# Nanobody variants against a Paracoccaceae N-acetyltransferase

The target was an N-acetyltransferase from Paracoccaceae, or possibly one domain of it.

Target sequence: MGQASGIWLQTARLRLRPLSLGDEAGVLAGLNDPEIASWLATTPYPYPAAHFRDYVATAPEGETFAIHDAEGFVGLIGGGAELGFWIARKAQGRGYAVEAAVGLLHAVFEFYPGPVTSGYFVGNAPSARVLHKLGFAELGQSQKFCRPLGQDMAHVDMILPRAAFLGLHPRAPLPG

Starting nanobody: EVQLVESGGGLVQAGGSLRLSCVASGISLSNSIMAWYRQPPGNERDWVATILHSNTGSADSVKGRFTVSRDNAKNTLYLQMNSLEPEDTATYYCWDARRNIWGQGTLVTVSS

Predicted starting complex, target first:
Amino acid sequence: MGQASGIWLQTARLRLRPLSLGDEAGVLAGLNDPEIASWLATTPYPYPAAHFRDYVATAPEGETFAIHDAEGFVGLIGGGAELGFWIARKAQGRGYAVEAAVGLLHAVFEFYPGPVTSGYFVGNAPSARVLHKLGFAELGQSQKFCRPLGQDMAHVDMILPRAAFLGLHPRAPLPG
Amino acid sequence: EVQLVESGGGLVQAGGSLRLSCVASGISLSNSIMAWYRQPPGNERDWVATILHSNTGSADSVKGRFTVSRDNAKNTLYLQMNSLEPEDTATYYCWDARRNIWGQGTLVTVSS
Repeated sequence: MGQASGIWLQTARLRLRPLSLGDEAGVLAGLNDPEIASWLATTPYPYPAAHFRDYVATAPEGETFAIHDAEGFVGLIGGGAELGFWIARKAQGRGYAVEAAVGLLHAVFEFYPGPVTSGYFVGNAPSARVLHKLGFAELGQSQKFCRPLGQDMAHVDMILPRAAFLGLHPRAPLPG
Repeated sequence: EVQLVESGGGLVQAGGSLRLSCVASGISLSNSIMAWYRQPPGNERDWVATILHSNTGSADSVKGRFTVSRDNAKNTLYLQMNSLEPEDTATYYCWDARRNIWGQGTLVTVSS
């Protein structure tokens, strides 16, 4: 039965599933990749398996999703008050972050009044491009602690009102 | 127990100013994502302004006229409303984004 599958959301190429222990290998590979980890604010580096297992055991349900394509795990996305995401290096450059986030944000804006917040550490051009494609507007810079680097870094704060998102990414009508 | 209590609403002539306050208890507003919403009579709640870290954003309809700010020592969120127009008439609500908690609202009436 499909109800026990744990699929939260499906897009054209992607499935978003609540994060589970089965995602461990992909999460450890991604969060121990310095090209990914150095742009994230809150995760430890190196990222230990025990930390992942504790996170899965204690995290609130429905906040963090594993992103899967046809071949398997390709990243993480979380949303609600604040949108965050990363895509595994070998899966980057395929439009997956935008596709996953558009799907997630449509679901989030059904029950959350917004605006949703997000941002990127200065220098993270790929994340900046994704966030602008989603319709986020820049509010300004702040200093934000980057746990993997152990220091405060310049961060661009961004905001996405519900109306701005829906104007740029309208929900597609049902076929037929 | 967490509570948000708005105050400072009232009757004001078009072109006037008001400052709304939202006092928080049971939580710290430091580094919180906080917002103001308003509900015009007979309508749904509309986003007005948000404060995120040291930055703020606001709806186009109030941009340049309304300013959100925070006083961490008083654990209070503010909305400074200038150049008020009759279409600003609404009940104004303080909102904690992370906890999805609303205050009771404070009524602002702008007369022509």

Numbering runs sequentially along each chain, with no antibody scheme. All structures and outcomes were computed from modelled interfaces, and none was measured.

The site lay across several strands and a neighbouring loop. The nanobody's CDR2 met the strands around target Leu139, Asp157 and Ile159, while its Tyr37, Trp47 and Trp95 rested along the target loop from Tyr112 to Pro115.

## Histidine in place of Leu52, glutamine in place of Asn55

In CDR2, Leu52 lay against target Thr117, Leu139 and Asp157. Asn55 rested on target Leu139 and Gly140 and hydrogen-bonded to Asp157 and the Gln141 backbone. According to the prediction, this variant bound worse than the starting design, and it could not be placed reliably. The longer glutamine may have overshot those bonding partners, or histidine may have been too polar.

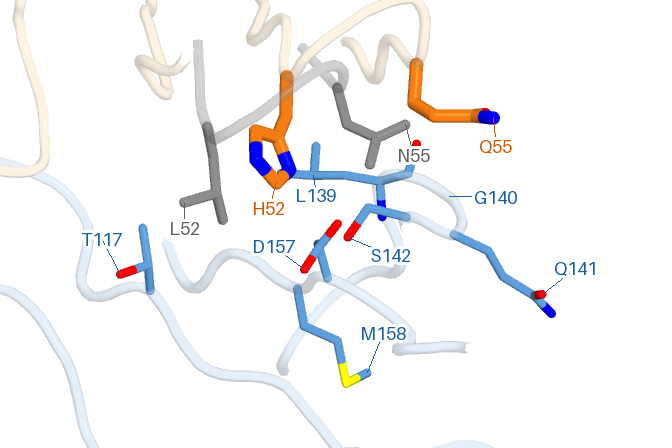
His52 and Gln55 near target Thr117, Leu139, Gln141 and Asp157, with old side chains gray, new ones orange and target residues blue. These views use one predicted model apiece and draw its polar contacts as dashes; a bond that most other predictions lack is treated as absent in the text.

## Histidine in place of Ile33, lysine in place of Asn100

Ile33 in CDR1 leaned on target Thr117, while Asn100 in CDR3 had no lasting partner. The pair greatly strengthened the predicted interaction and was carried forward. His33 kept the Thr117 contact, and Lys100 formed a salt bridge with target Glu63. The binder's Tyr37 traded a hydrogen bond to the target's Pro113 backbone for one to Tyr112. The new charge pair was a plausible cause, although neither mutation was tested alone.

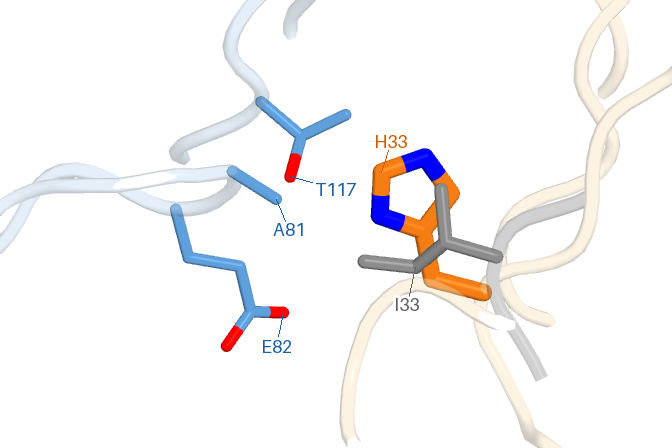
Histidine in place of Ile33, beside target Ala81, Glu82 and Thr117.

## Phenylalanine in place of His53, arginine in place of Lys100

His53 in CDR2 hydrogen-bonded to target Ser142 and Asp157 and touched Lys144, while Lys100 paired with target Glu63. Swapped into the best design so far, these mutations severely impaired predicted binding, leaving no dependable pose. Arginine preserved the positive charge, so suspicion fell more on phenylalanine, which cannot make histidine's hydrogen bonds.

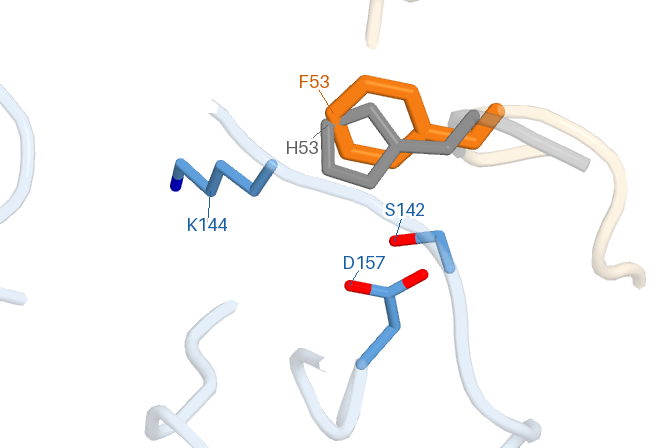
Phenylalanine in place of His53, near target Ser142, Lys144 and Asp157.

## Arginine in place of His53, glutamine in place of Ala97

His53 still bonded to target Ser142 and Asp157, and Ala97 in CDR3 only grazed target Ala81. The variant was predicted to be affinity-enhancing and became the best design so far. Arg53 kept the Ser142 bond and formed a salt bridge with Asp157, while Gln97 settled against Ala81. These gains apparently outweighed the like charge of nearby target Lys144 and the contacts lost by the binder's Trp95.

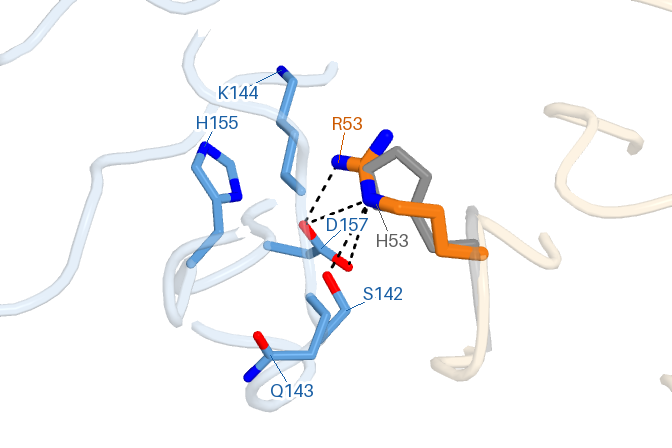
Arginine in place of His53, among target Ser142, Lys144, His155 and Asp157.

## Methionine in place of Leu52, arginine in place of Gln97

Leu52 sat against target Thr117 and Asp157, and Gln97 against target Ala81. Modelling suggested that the binder lost much affinity with these mutations, and they were dropped. Yet Met52 also reached target Leu139, and Arg97 added a salt bridge with target Glu82. The contacts did not explain the loss.

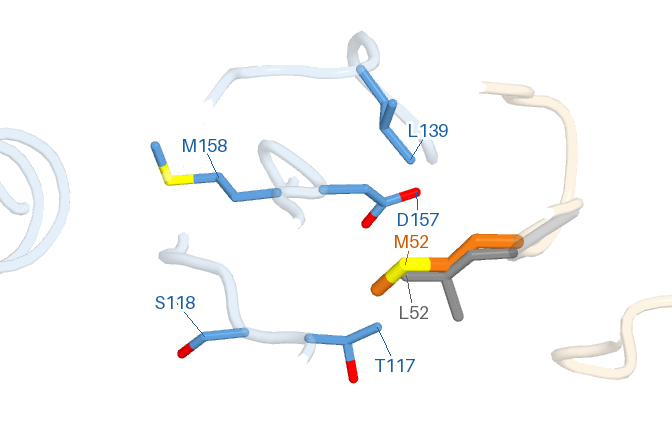
Methionine in place of Leu52, near target Thr117, Leu139 and Asp157.

## Glycine in place of Thr56, arginine in place of Gly57

Both original CDR2 residues merely brushed target Leu139. The predicted interaction suffered, and the variant was set aside. Arg57 lay against Leu139, but Gly56 made no consistent contact, and the binder's Asn55 lost its bonds to the backbone of target Gly140 and Gln141. Moving the flexible glycine along the loop may have unsettled Asn55.

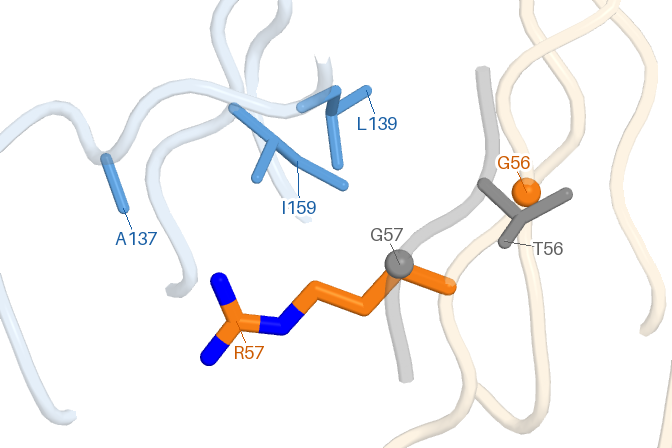
Gly56 and Arg57 near target Ala137, Leu139 and Ile159.

## Asparagine in place of Leu52, tyrosine in place of Asn55

Leu52 contacted target Thr117 and Asp157, while Asn55 bonded to Asp157 and the backbone of target Gly140 and Gln141. The prediction had this variant binding far worse than the best design so far, with no trustworthy placement. Tyrosine probably could not fit asparagine's close bonding arrangement, and position 52 had also lost its hydrophobic side chain.

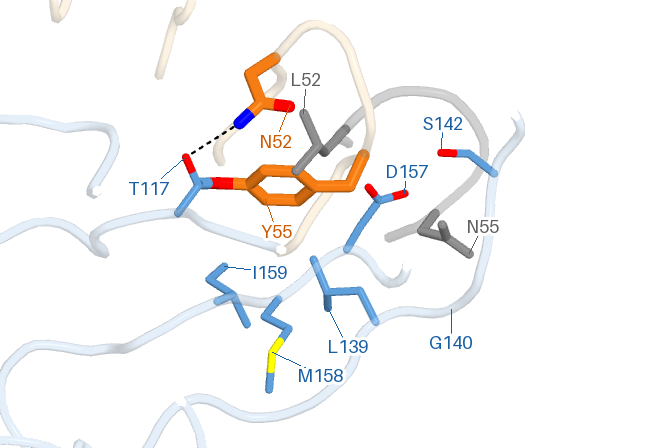
Asn52 and Tyr55 near target Thr117, Leu139, Gly140 and Asp157.

## Isoleucine in place of Leu52, arginine in place of Gly57

Leu52 rested on target Thr117 and Asp157, and Gly57 skimmed target Leu139. The pair left the predicted interaction about the same and was not kept. Ile52 retained leucine's partners, and Arg57 lay across target Leu139 and Ile159. Arginine was evidently tolerable here, which suggested that Gly56 had contributed to the earlier loss.

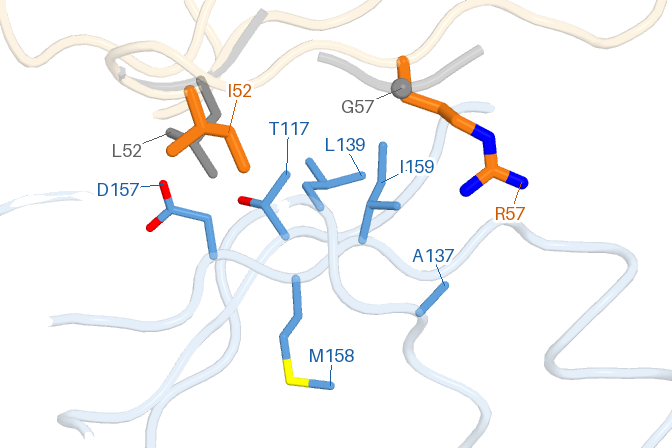
Ile52 and Arg57 near target Thr117, Leu139, Asp157 and Ile159.

## Phenylalanine in place of His33, lysine in place of Gly57

His33 touched target Thr117, and Gly57 sat at the edge of target Leu139. Introduced into the best design so far, the mutations sharply impaired predicted binding, and no reliable pose emerged. Since position 57 had accommodated arginine, the larger, nonpolar ring at 33 was the likelier problem, though this remained an inference.

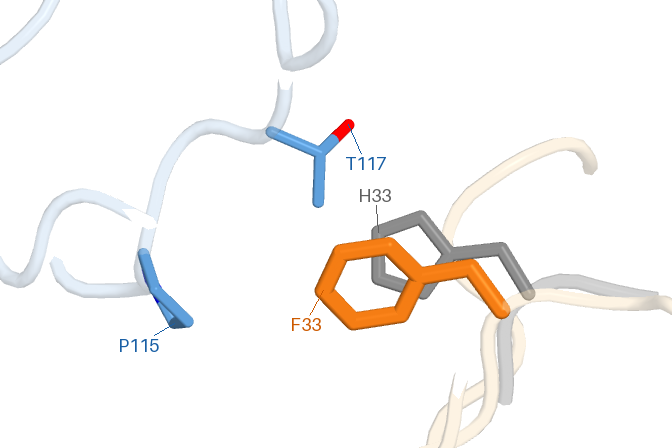
Phenylalanine in place of His33, beside target Pro115 and Thr117.

## Isoleucine in place of Leu52, valine in place of Ser54

Leu52 met target Thr117 and Asp157, while Ser54 in CDR2 lightly touched target Gln141 and Ser142. This variant was computed to enhance affinity, and both mutations were retained. Their own contacts were unchanged, but the binder's His33 and Gln97 gained hydrogen bonds to Thr117, and Gln97 also bonded to the target's Ala81 backbone. The two beta-branched side chains may have steadied CDR2 and subtly reseated the binder.

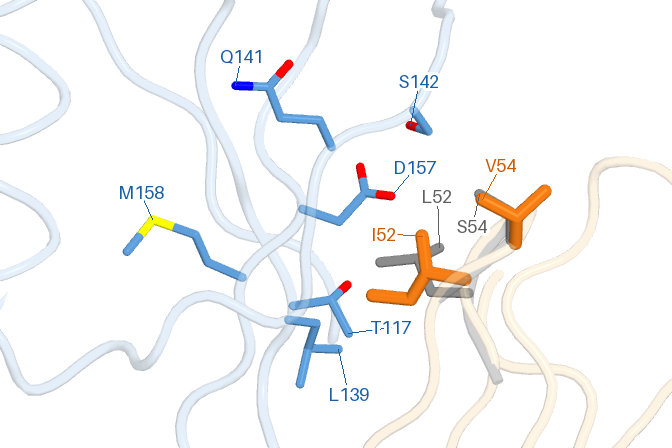
Ile52 and Val54 near target Thr117, Gln141, Ser142 and Asp157.

## Lysine in place of Arg53, histidine in place of Gly57

Arg53 bonded to target Ser142 and paired with Asp157, whereas Gly57 hardly met target Leu139. In the model, the binder lost a great deal of affinity, so the variant was discarded. His57 covered target Leu139 and Ile159, but Lys53 only leaned on Ser142, without the hydrogen bond or salt bridge. Positive charge alone seemed insufficient, perhaps because arginine's broad guanidinium group could engage both partners.

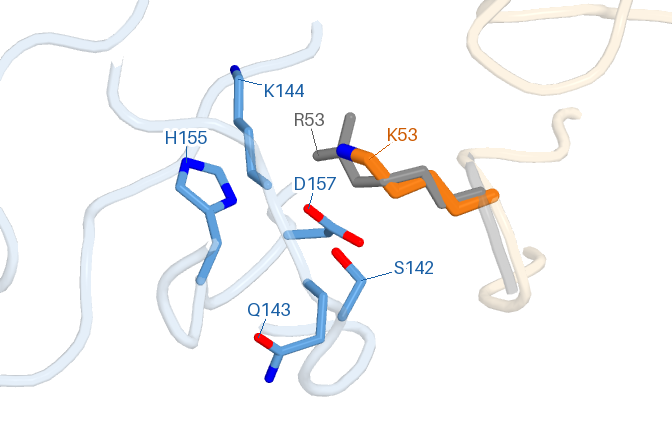
Lysine in place of Arg53, near target Ser142, Lys144 and Asp157.

## Isoleucine in place of Thr50, lysine in place of Thr56

In CDR2, Thr50 pressed on target Ile159, and Thr56 grazed target Leu139. The predicted interaction was essentially unaffected, and the best design so far stood. Ile50 made only glancing contact with target Pro115, Thr117 and Ile159, and Lys56 remained peripheral. Both positions seemed to tolerate these side chains without profiting from them.

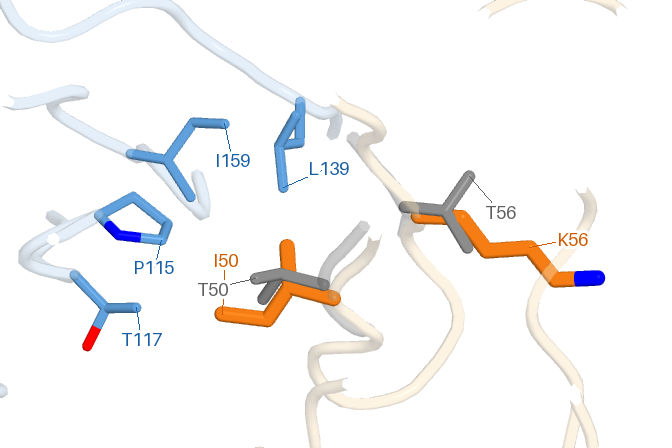
Ile50 and Lys56 near target Pro115, Thr117, Leu139 and Ile159.

## Tryptophan in place of Thr50, glutamine in place of Asn55

Thr50 lay on target Ile159, and Asn55 held target Asp157 and the Gly140–Gln141 backbone. This variant was predicted to bind far worse than the best design so far, and its position was uncertain. Tryptophan may have crowded the interface, while glutamine may again have been too long.

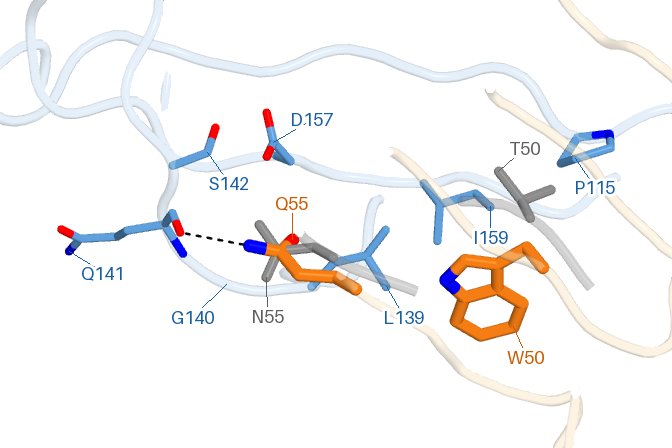
Trp50 and Gln55 near target Pro115, Gly140, Gln141, Asp157 and Ile159.

## Alanine in place of Arg53, isoleucine in place of Asn55

Both original residues engaged target Asp157, with Arg53 also bonding to target Ser142 and Asn55 to the nearby target backbone. The mutations greatly weakened the predicted interaction, yielding no credible pose, and were rejected. Neither new side chain can hydrogen-bond, so the polar network around Asp157 was probably lost.

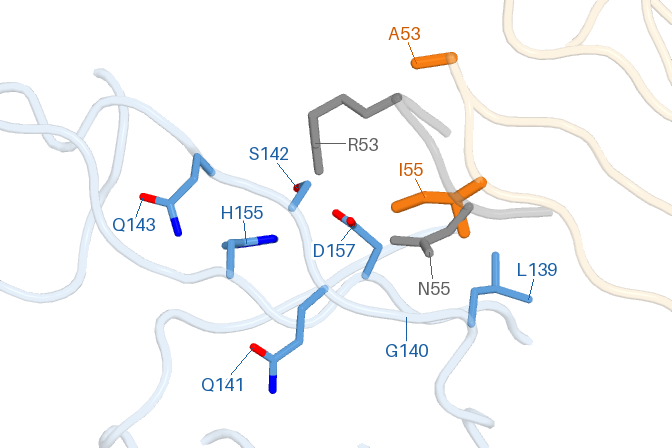
Ala53 and Ile55 near target Gly140, Gln141, Ser142 and Asp157.

## Threonine in place of His33, alanine in place of Gly57

His33 hydrogen-bonded to target Thr117, and Gly57 scarcely reached target Leu139. Added to the best design so far, the pair boosted predicted binding and was kept. Ala57 nestled against target Leu139 and Ile159, while Thr33 only brushed Thr117, and the binder's Arg98 lost a salt bridge with target Glu82. Alanine may have supplied hydrophobic contact without bulk, but threonine's share could not be separated.

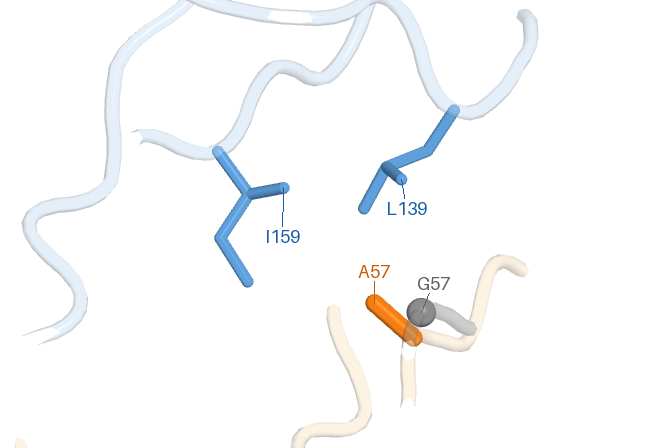
Alanine in place of Gly57, beside target Leu139 and Ile159.

## The resulting design

The best design overall carried Thr33, Ile52, Arg53, Val54, Ala57, Gln97 and Lys100. It was predicted to bind far better than the start, with a confidently modelled interface.

Final sequence: EVQLVESGGGLVQAGGSLRLSCVASGISLSNSTMAWYRQPPGNERDWVATIIRVNTASADSVKGRFTVSRDNAKNTLYLQMNSLEPEDTATYYCWDQRRKIWGQGTLVTVSS

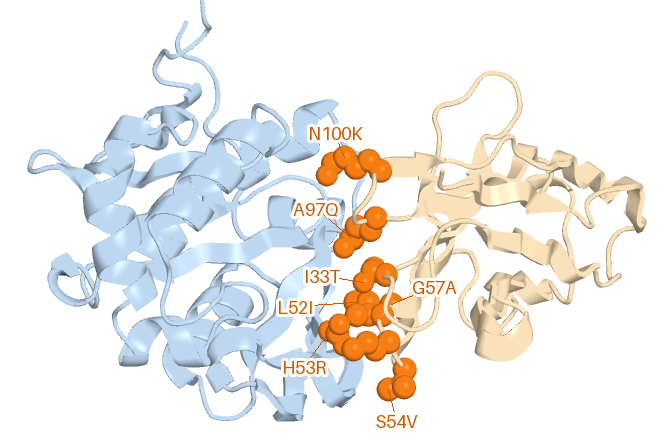
The whole final complex, with the target pale blue, the binder pale orange and side chains differing from the start as orange spheres.

## What this target wants from a binder

The predictions favored a polar core around target Asp157. Binder Arg53 supplied a salt bridge there and bonded to target Ser142 and His155, while Asn55 joined Asp157 to the Gly140–Gln141 backbone. Around that core, they favored compact side chains: Thr50, Ile52 and Ala57 over target Thr117, Leu139 and Ile159, and Val54 beside target Ser142.

Framework Tyr37 and Trp47 held the target's Tyr112–Pro115 loop. In CDR3, the predictions favored glutamine at 97, meeting target Ala81 and Thr117, and lysine at 100, opposite target Glu63.

They argued against replacing Asn55, putting lysine or nonpolar residues at 53, placing phenylalanine at 33 or tryptophan at 50, and straying from leucine or isoleucine at 52. Each of these warnings rested on paired mutations. Extra contacts alone, even a new salt bridge, did not ensure better predicted binding.